A nanobody against a metallo-beta-lactamase domain protein

A polar protein surface is already well served by water, so a binder must replace the hydrogen bonds it displaces while finding something to pack against. That was the problem at this site, a mix of loops and strand bearing aspartate and histidine side chains, on a metallo-beta-lactamase domain-containing protein from Phocaeicola vulgatus. All structures and binding changes described here were computed, not measured in the laboratory.

Target sequence: MHAILNTFKSGVGDCVFMRLIKDDATFSIMIDCGKYTPEINLFIKEKLHKHIDLLIVTHIDDDHINGVCEMLIAMPEITIGKIFYNCYQLLSGEGAF

Starting nanobody: QVQLQESGGGTVQPGGSLKLSCSAAPEITGRIRKMGWFRQAPGQEREFVAGITLADGDTYYADSVKGRFTISRDNAMNAVYLQMNSVKAEDTAVYYCAALDTYLSFREEGNYAYWGQGTQVTVSS

The two are predicted to dock like this:
């Protein structure tokens, strides 16, 4: 198994992707996104094929979540497996996403 | 509604050839990422046969069929095929088409979101 890390910097807040690859399987992770750019849009289309297995939002401020919101508007066909974020507010929300 | 439909099953002589087809319903074509074939002989557990990643066409095969079977896709028709060549008696089984809506492993039945109803292949003289 190996991992590929891609970090997109914008000065507003980074957008981080990781792909865990083993044999025929790929597990994709997105961690935060301050700003959604055409470069990130192309990456998701061509490398992730519009699918993210795990979306992690470490904080709900603009520097971490704004690009995620922009992504969902710009690419409504995207599929997302699970979403984790600062979960002290989601006592009953685990597995509900 | 049937989300995956297999066709092309039947009887074939040992050493012969047969081509199976699987079509995906329009409702799921935008979500499926990988497709595969499984088979189940009487009294046996269902086993992985072949798989294809729809985006890039990469293929994967069980060792028992490598060199004899070929999986392929037709993106225009939203279909995948299993070309079975040099068939043997042990290839007799019900063949199931299945599809993943993730990029997880082909080999794990639990990763598949959609299953066809199966088509019988019988290898006999």
């Amino acid at each position: 198994m190996h991992a590929i890390l891609n970090t997109f910097k914008s000065g507003v807040g980074d957008c981080v992707f990781m792909r865990l690859i083993k044999d025929d399987a790929t597990f994709s992770i997105m961690i935060d996104c301050g700003k959604y750019t055409p470069e990130i849009n192309l990456f998701i289309k061509e490398k992730l094929h519009k699918h993210i297995d795990l979306l992690i939002v470490t904080h709900i401020d603009d520097d971490h979540i704004n690009g995620v919101c922009e992504m969902l508007i710009a690419m409504p066909e995207i599929t997302i497996g699970k979403i984790f974020y600062n979960c002290y507010q989601l006592l009953s929300g685990e597995g509900a996403f | 509604q049937v989300q995956l439909q297999e066709s092309g099953g039947g009887t074939v002589q040992p050493g012969g050839s047969l081509k199976l087809s699987c079509s995906a319903a329009p409702e799921i074509t935008g979500r499926i990422r990988k497709m595969g074939w499984f088979r189940q002989a009487p009294g046996q557990e269902r086993e992985f046969v072949a798989g294809i990643t729809l985006a890039d066409g990469d293929t994967y095969y069980a060792d028992s069929v490598k060199g004899r079977f070929t999986i392929s896709r037709d993106n225009a028709m939203n279909a995948v095929y299993l070309q079975m060549n040099s068939v043997k008696a042990e290839d007799t089984a019900v063949y199931y088409c299945a599809a993943l809506d993730t990029y997880l492993s082909f080999r794990e039945e639990g990763n598949y979101a959609y299953w066809g109803q199966g088509t019988q292949v019988t290898v006999s003289s």

Numbering runs sequentially along each chain rather than by an antibody scheme. Every mutation was in the nanobody, and each variant was made from and compared with the baseline, the best design up to that point.

(1) Consider arginine 33 to aspartate, alanine 55 to serine and threonine 102 to leucine. Arg33, in CDR1, hydrogen-bonded to target Thr79; Ala55, in CDR2, packed against target His49; and Thr102, in CDR3, grazed target His51 and Asp53. Predicted affinity fell sharply, and no reliable complex emerged. The shorter, oppositely charged aspartate may have failed to reach Thr79, but the three effects could not be separated.

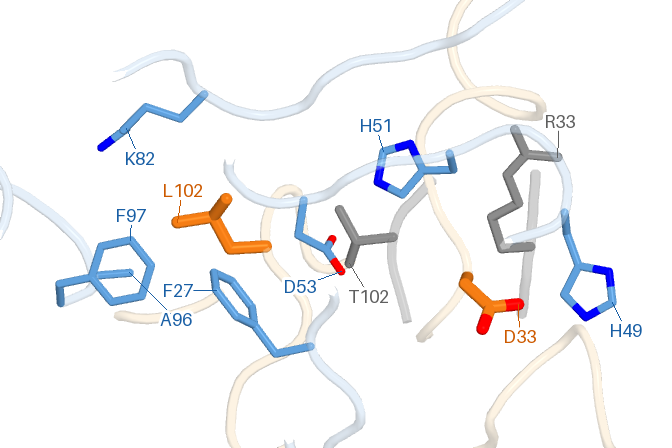
Arginine 33 to aspartate and threonine 102 to leucine near target His49, His51 and Asp53, with old side chains gray, new ones orange and target residues blue. Dashes in these pictures mark polar contacts in a single prediction; the text follows the consensus of the predictions, so the two can differ.

(2) Arginine 33 to glutamine, alanine 55 to asparagine and aspartate 101 to threonine altered the same Thr79 and His49 contacts, plus a light CDR3 touch on target His51. This variant was predicted to bind far more loosely, with no dependable placement. Glutamine can donate hydrogen bonds, but perhaps lacked the necessary reach.

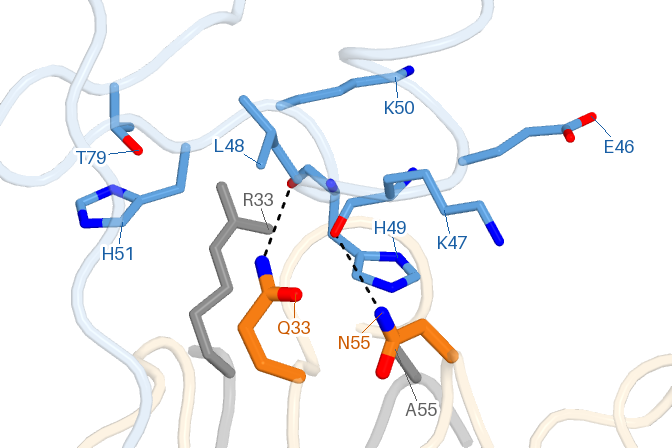
Arginine 33 to glutamine and alanine 55 to asparagine near target His49, His51 and Thr79.

(3) Next came lysine 34 to serine, alanine 55 to histidine and tyrosine 60 to aspartate. Lys34 made a salt bridge and a backbone hydrogen bond to target Asp24, Tyr60 packed on that aspartate, and Ala55 met target His49. Here computed binding dropped steeply, leaving the orientation uncertain. Removing a positive charge and adding a negative one beside Asp24 was plausibly unfavorable.

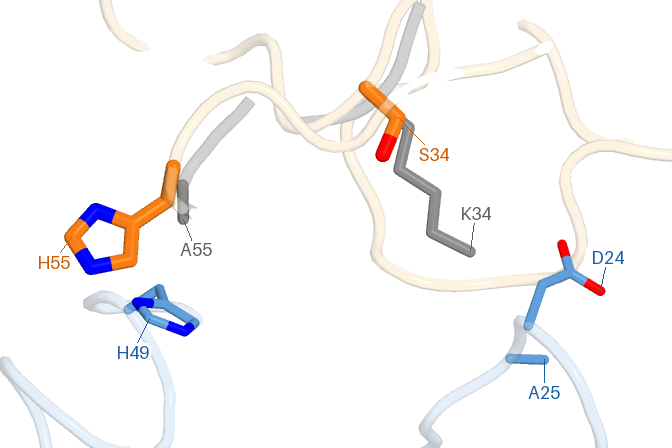
Alanine 55 to histidine and lysine 34 to serine, overlaid on the baseline pose, near target Asp24 and His49.

(4) Alanine 55 to serine accompanied serine 105 to histidine and phenylalanine 106 to glutamate. Ala55 lay against target His49, while Ser105 and the Phe106 backbone hydrogen-bonded to target Asp24, on which Phe106 also packed. With these mutations, modelled binding appeared greatly diminished, and no clear arrangement remained. Glutamate may have been repelled by Asp24.

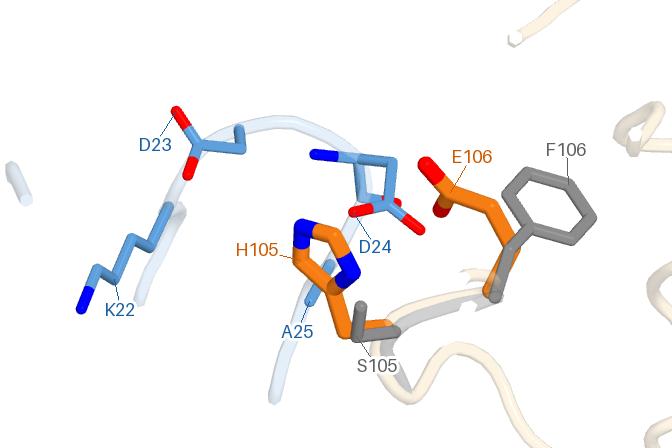
Serine 105 to histidine and phenylalanine 106 to glutamate, overlaid on the baseline pose, near target Asp23 and Asp24.

(5) Consider glycine 30 to serine, aspartate 101 to proline and tyrosine 103 to leucine. Gly30 had no steady contact, and Asp101 brushed target His51. Tyr103 made a backbone-to-backbone hydrogen bond with target Thr26 and packed on Thr26, His49 and His51. Predicted affinity was essentially unchanged, and the baseline was retained. Leu103 kept all but the His51 contact, the Pro101 backbone hydrogen-bonded to His51, and Ser30 grazed target Glu77. Binder Arg31 gained packing on Thr79, and Arg33 on target Lys50 and His51, but Lys34 lost its salt bridge. Gains and losses apparently balanced.

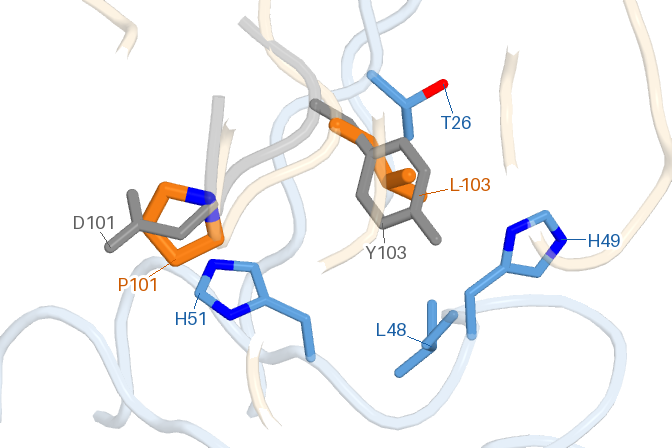
Tyrosine 103 to leucine and aspartate 101 to proline near target Thr26, His49 and His51.

(6) Arginine 33 to tyrosine changed only the partner of target Thr79. The nanobody was predicted to bind much less tightly and could not be placed reliably. This position evidently mattered in itself; the long, rigid phenol may have presented its hydroxyl poorly.

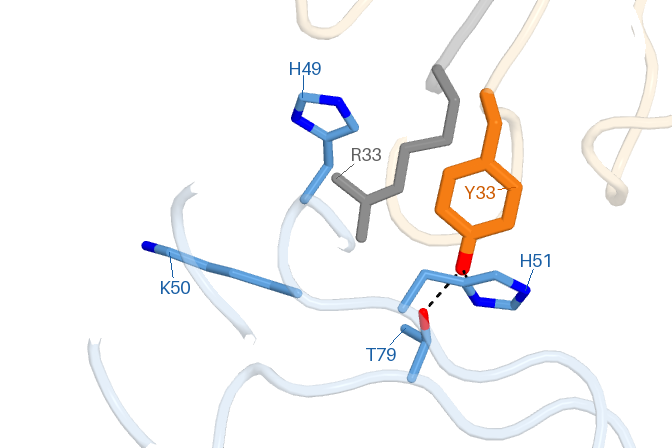
Arginine 33 to tyrosine near target His51 and Thr79.

(7) Tyrosine 103 to asparagine, serine 105 to asparagine and phenylalanine 106 to tyrosine altered the CDR3 contacts with target Asp24, Thr26, His49 and His51. Here computed binding fell heavily, without a well-defined complex. Asparagine probably offered too little nonpolar surface at 103, although the other mutations could have contributed.

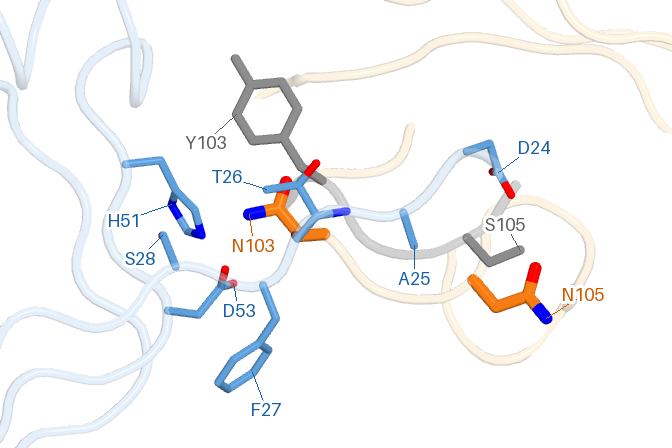
Tyrosine 103 and serine 105, each to asparagine, overlaid on the baseline pose, near target Asp24, Thr26 and His51.

(8) Arginine 33 to asparagine, tyrosine 103 to glutamine and phenylalanine 106 to tyrosine involved the partners of target Thr79, Thr26 and Asp24, respectively. In their presence, modelled binding appeared much weaker, and no trustworthy structure resulted. The amides may have sacrificed both reach at 33 and packing at 103.

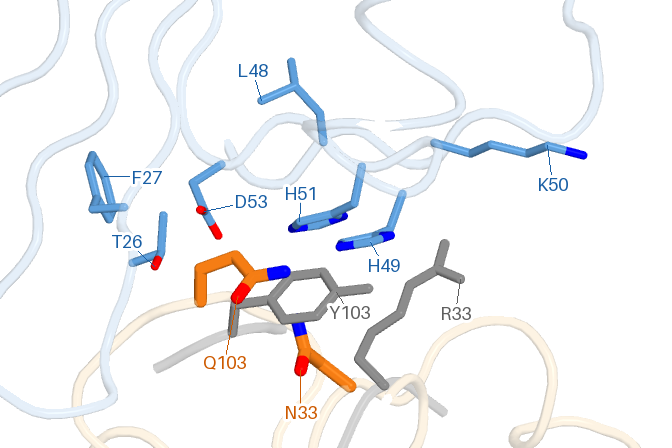
Tyrosine 103 to glutamine and arginine 33 to asparagine near target Thr26, His49 and His51.

(9) Consider tyrosine 103 to serine, serine 105 to threonine and phenylalanine 106 to serine, in the stretch lying against target Asp24 and Thr26. Predicted affinity was greatly lowered, and docking became uncertain. Removing two aromatic rings presumably stripped away much of the loop's packing surface.

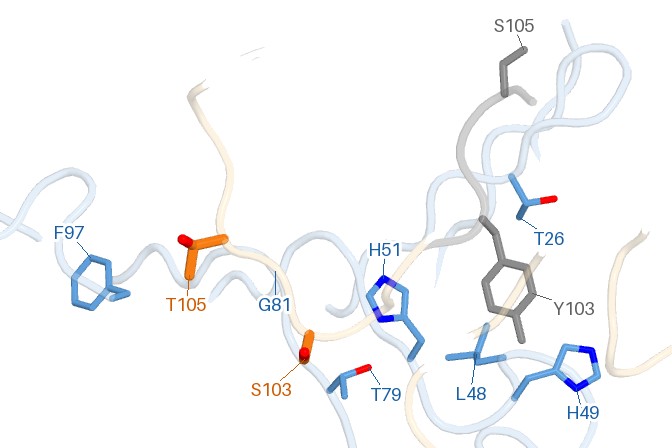
Tyrosine 103 to serine and serine 105 to threonine, overlaid on the baseline pose, near target Thr26, His49 and His51.

(10) Tyrosine 60 to serine, threonine 102 to isoleucine and serine 105 to lysine changed two partners of target Asp24 and a light contact with target His51 and Asp53. The variant was expected to bind far more loosely, with no settled orientation. Lysine might have paired with Asp24, but any benefit was apparently outweighed, perhaps by loss of the Tyr60 ring.

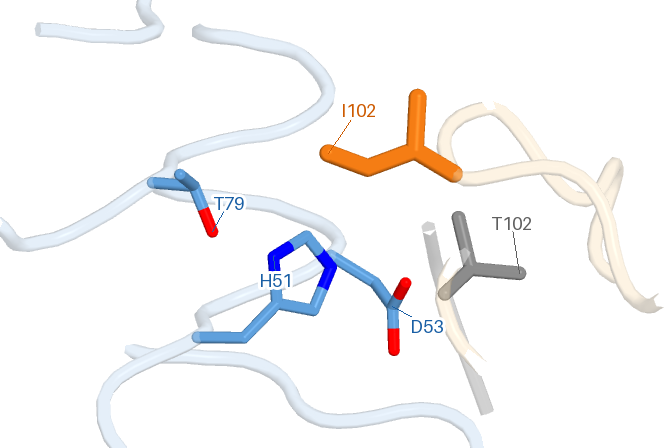
Threonine 102 to isoleucine near target His51 and Asp53.

(11) Leucine 104 to phenylalanine replaced a CDR3 side chain that only skimmed target residues Asp24 through Phe27. Here the mutation raised predicted binding, and the variant became the baseline. Phe104 packed against target Phe27 and Asp53. The broader, flat ring probably filled space that leucine had left open beside an aromatic partner.

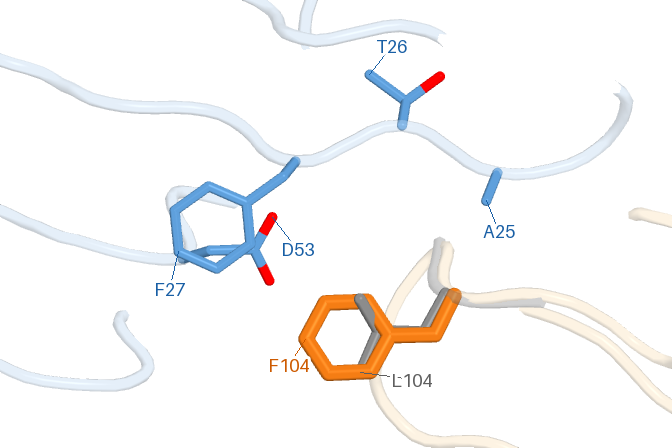
Leucine 104 to phenylalanine near target Phe27 and Asp53.

(12) Tyrosine 103 to aspartate, phenylalanine 104 to valine and serine 105 to threonine altered neighbors contacting target Thr26, Phe27 and Asp24, respectively. With these mutations, modelled binding appeared severely reduced, and no credible complex formed. Valine was probably too short for Phe27, and a charge at 103 would be costly to bury.

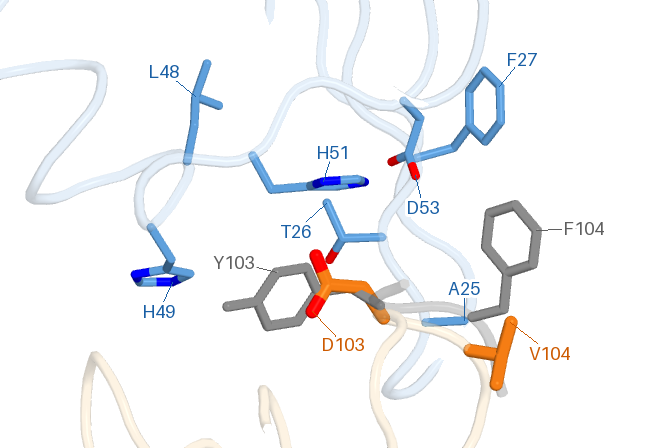
Tyrosine 103 to aspartate and phenylalanine 104 to valine near target Thr26, Phe27 and His51.

(13) Consider threonine 53 to isoleucine, aspartate 101 to leucine and threonine 102 to asparagine. Binder Thr53, in CDR2, had no steady contact; the other two grazed target His51, and Thr102 also target Asp53. Predicted affinity rose, and all three were carried forward. Asn102 packed on His51, Leu101 still only brushed it, and Ile53 lightly touched target Asp24. Binder Arg33 gained a hydrogen bond to the target His49 backbone. A closer fit around the histidines was a possible cause, though no single mutation could be credited.

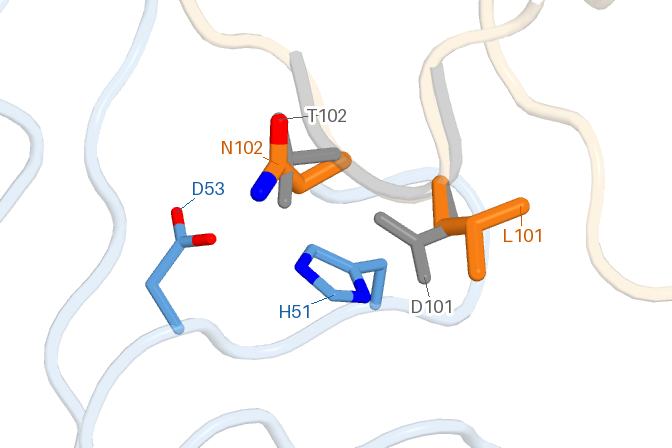
Threonine 102 to asparagine and aspartate 101 to leucine near target His51 and Asp53.

(14) Arginine 33 to histidine replaced a residue that now hydrogen-bonded to target Thr79 and the backbone of His49 and Lys50. This variant was predicted to bind far more weakly and had no reliable placement. Histidine presumably could not span all three partners, and nothing in this background compensated.

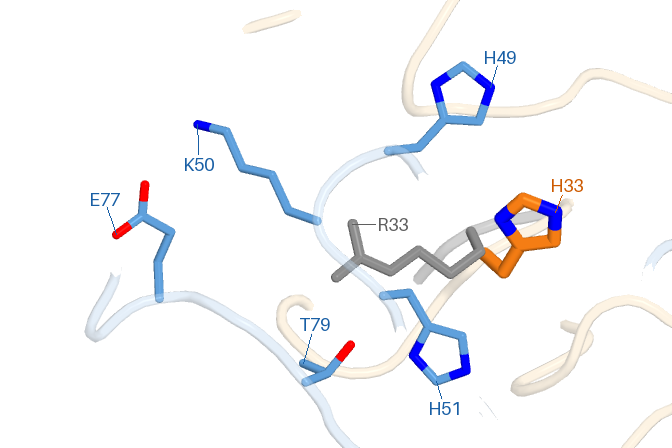
Arginine 33 to histidine near target His49, Lys50 and Thr79.

(15) Arginine 33 to histidine, at that same cluster of hydrogen bonds, was combined with glycine 30 to serine and arginine 107 to lysine, neither position steadily touching the target. Here computed binding dropped greatly, and the complex was again ill-defined. The added mutations evidently did not offset the loss of Arg33.

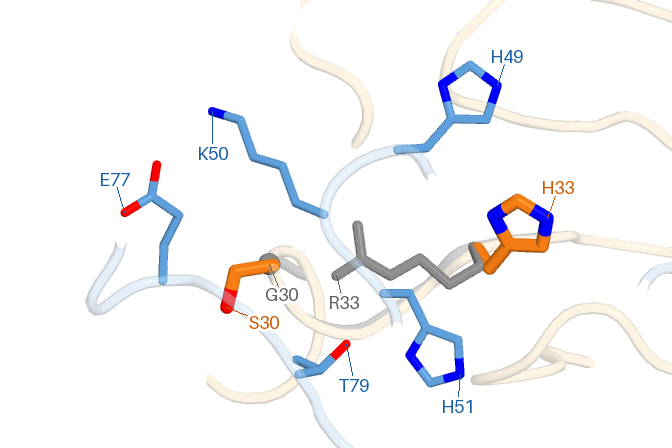
Arginine 33 to histidine and glycine 30 to serine, overlaid on the baseline pose, near target Lys50, Glu77 and Thr79.

(16) Tyrosine 103 to serine removed the ring lying against target Thr26, His49 and His51. With this mutation alone, modelled binding appeared drastically diminished, and no convincing arrangement survived. Serine has the same backbone groups, so side-chain packing was probably needed to support the Thr26 hydrogen bond.

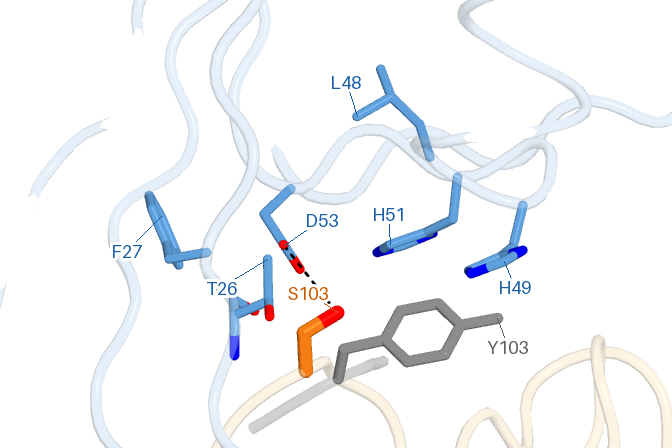
Tyrosine 103 to serine near target Thr26, His49 and His51.

(17) Consider leucine 101 to glutamine, tyrosine 103 to threonine and serine 105 to asparagine. Tyr103 packed as before, Leu101 brushed target His51, and Ser105 now only grazed target Asp24 and Ala25. Predicted affinity fell steeply, leaving no dependable structure. Another small polar residue at 103 was the likeliest cause.

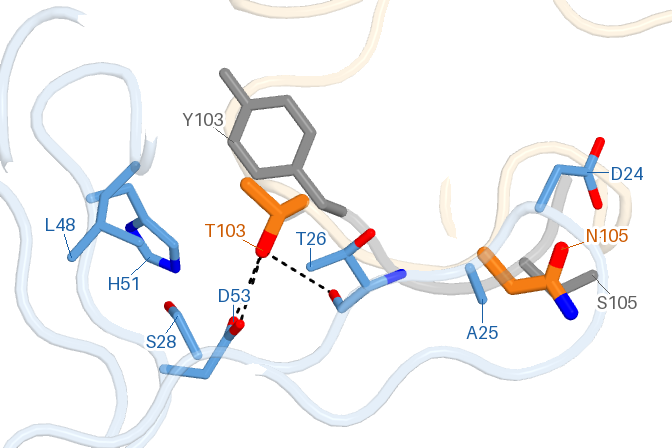
Tyrosine 103 to threonine and serine 105 to asparagine near target Asp24, Thr26 and His51.

(18) Arginine 33 to asparagine, leucine 101 to arginine and phenylalanine 106 to asparagine changed partners of target Thr79, His51 and Asp24, respectively. The variant was expected to bind far less tightly, and its position was unresolved. It may have lost support on both sides of the site at once.

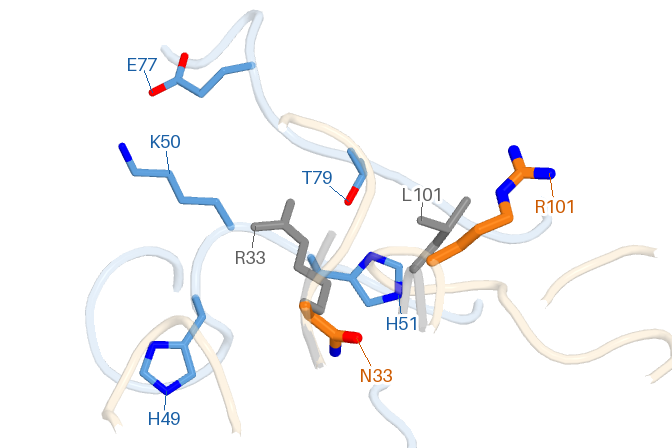
Arginine 33 to asparagine and leucine 101 to arginine, overlaid on the baseline pose, near target His51 and Thr79.

(19) Arginine 33 to histidine was joined by aspartate 56 to serine and leucine 100 to methionine. Arg33 bonded to target His49, Lys50 and Thr79; Asp56, in CDR2, grazed His49; and Leu100, in CDR3, made no steady contact. Here the mutations raised predicted binding, and the variant became the baseline. His33 lost the bonds to the target backbone but kept the one to Thr79 and packed on target His51. Ser56 still only grazed His49, and Met100 had no steady partner. Since histidine alone had fared poorly, one or both companions apparently made it viable, though their contacts did not explain how.

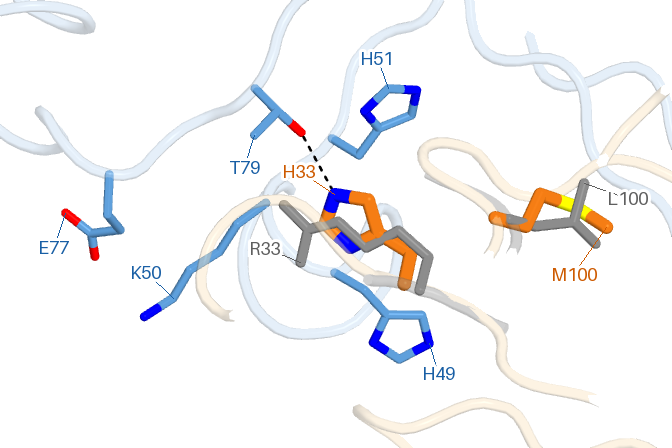
Arginine 33 to histidine and leucine 100 to methionine near target His49, His51 and Thr79.

Variant 19 was the best overall, with a confidently modelled interface and much stronger predicted binding than the starting nanobody. It carried His33, Ile53, Ser56, Met100, Leu101, Asn102 and Phe104.

Final nanobody: QVQLQESGGGTVQPGGSLKLSCSAAPEITGRIHKMGWFRQAPGQEREFVAGIILASGDTYYADSVKGRFTISRDNAMNAVYLQMNSVKAEDTAVYYCAAMLNYFSFREEGNYAYWGQGTQVTVSS

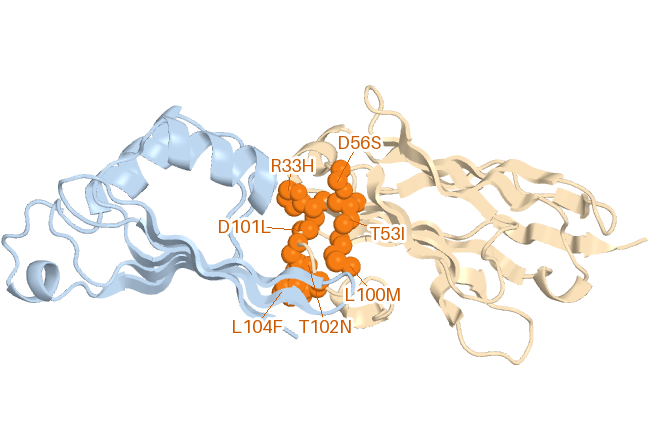
The final complex, with the target pale blue, the nanobody pale orange and side chains that differ from the start as orange spheres.

The predictions favored a CDR3 that hydrogen-bonded through its backbone and packed with large nonpolar side chains. Binder position 103, against target Thr26, His49 and His51, suited tyrosine, with leucine tolerated in one combination. Position 104 preferred phenylalanine to leucine beside target Phe27, and Asn102 added packing on His51. Position 33 called for a hydrogen-bonding partner for target Thr79: arginine, or histidine when accompanied by Ser56 and Met100.

Target Asp24 was best met by the positive charge of Lys34 and the rings of Tyr60 and Phe106, and target His49 by the small Ala55, although these positions were changed only in combinations. The predictions argued against small or strongly polar residues at 103, against replacing Arg33 in isolation and, more tentatively, against acidic side chains near Asp24.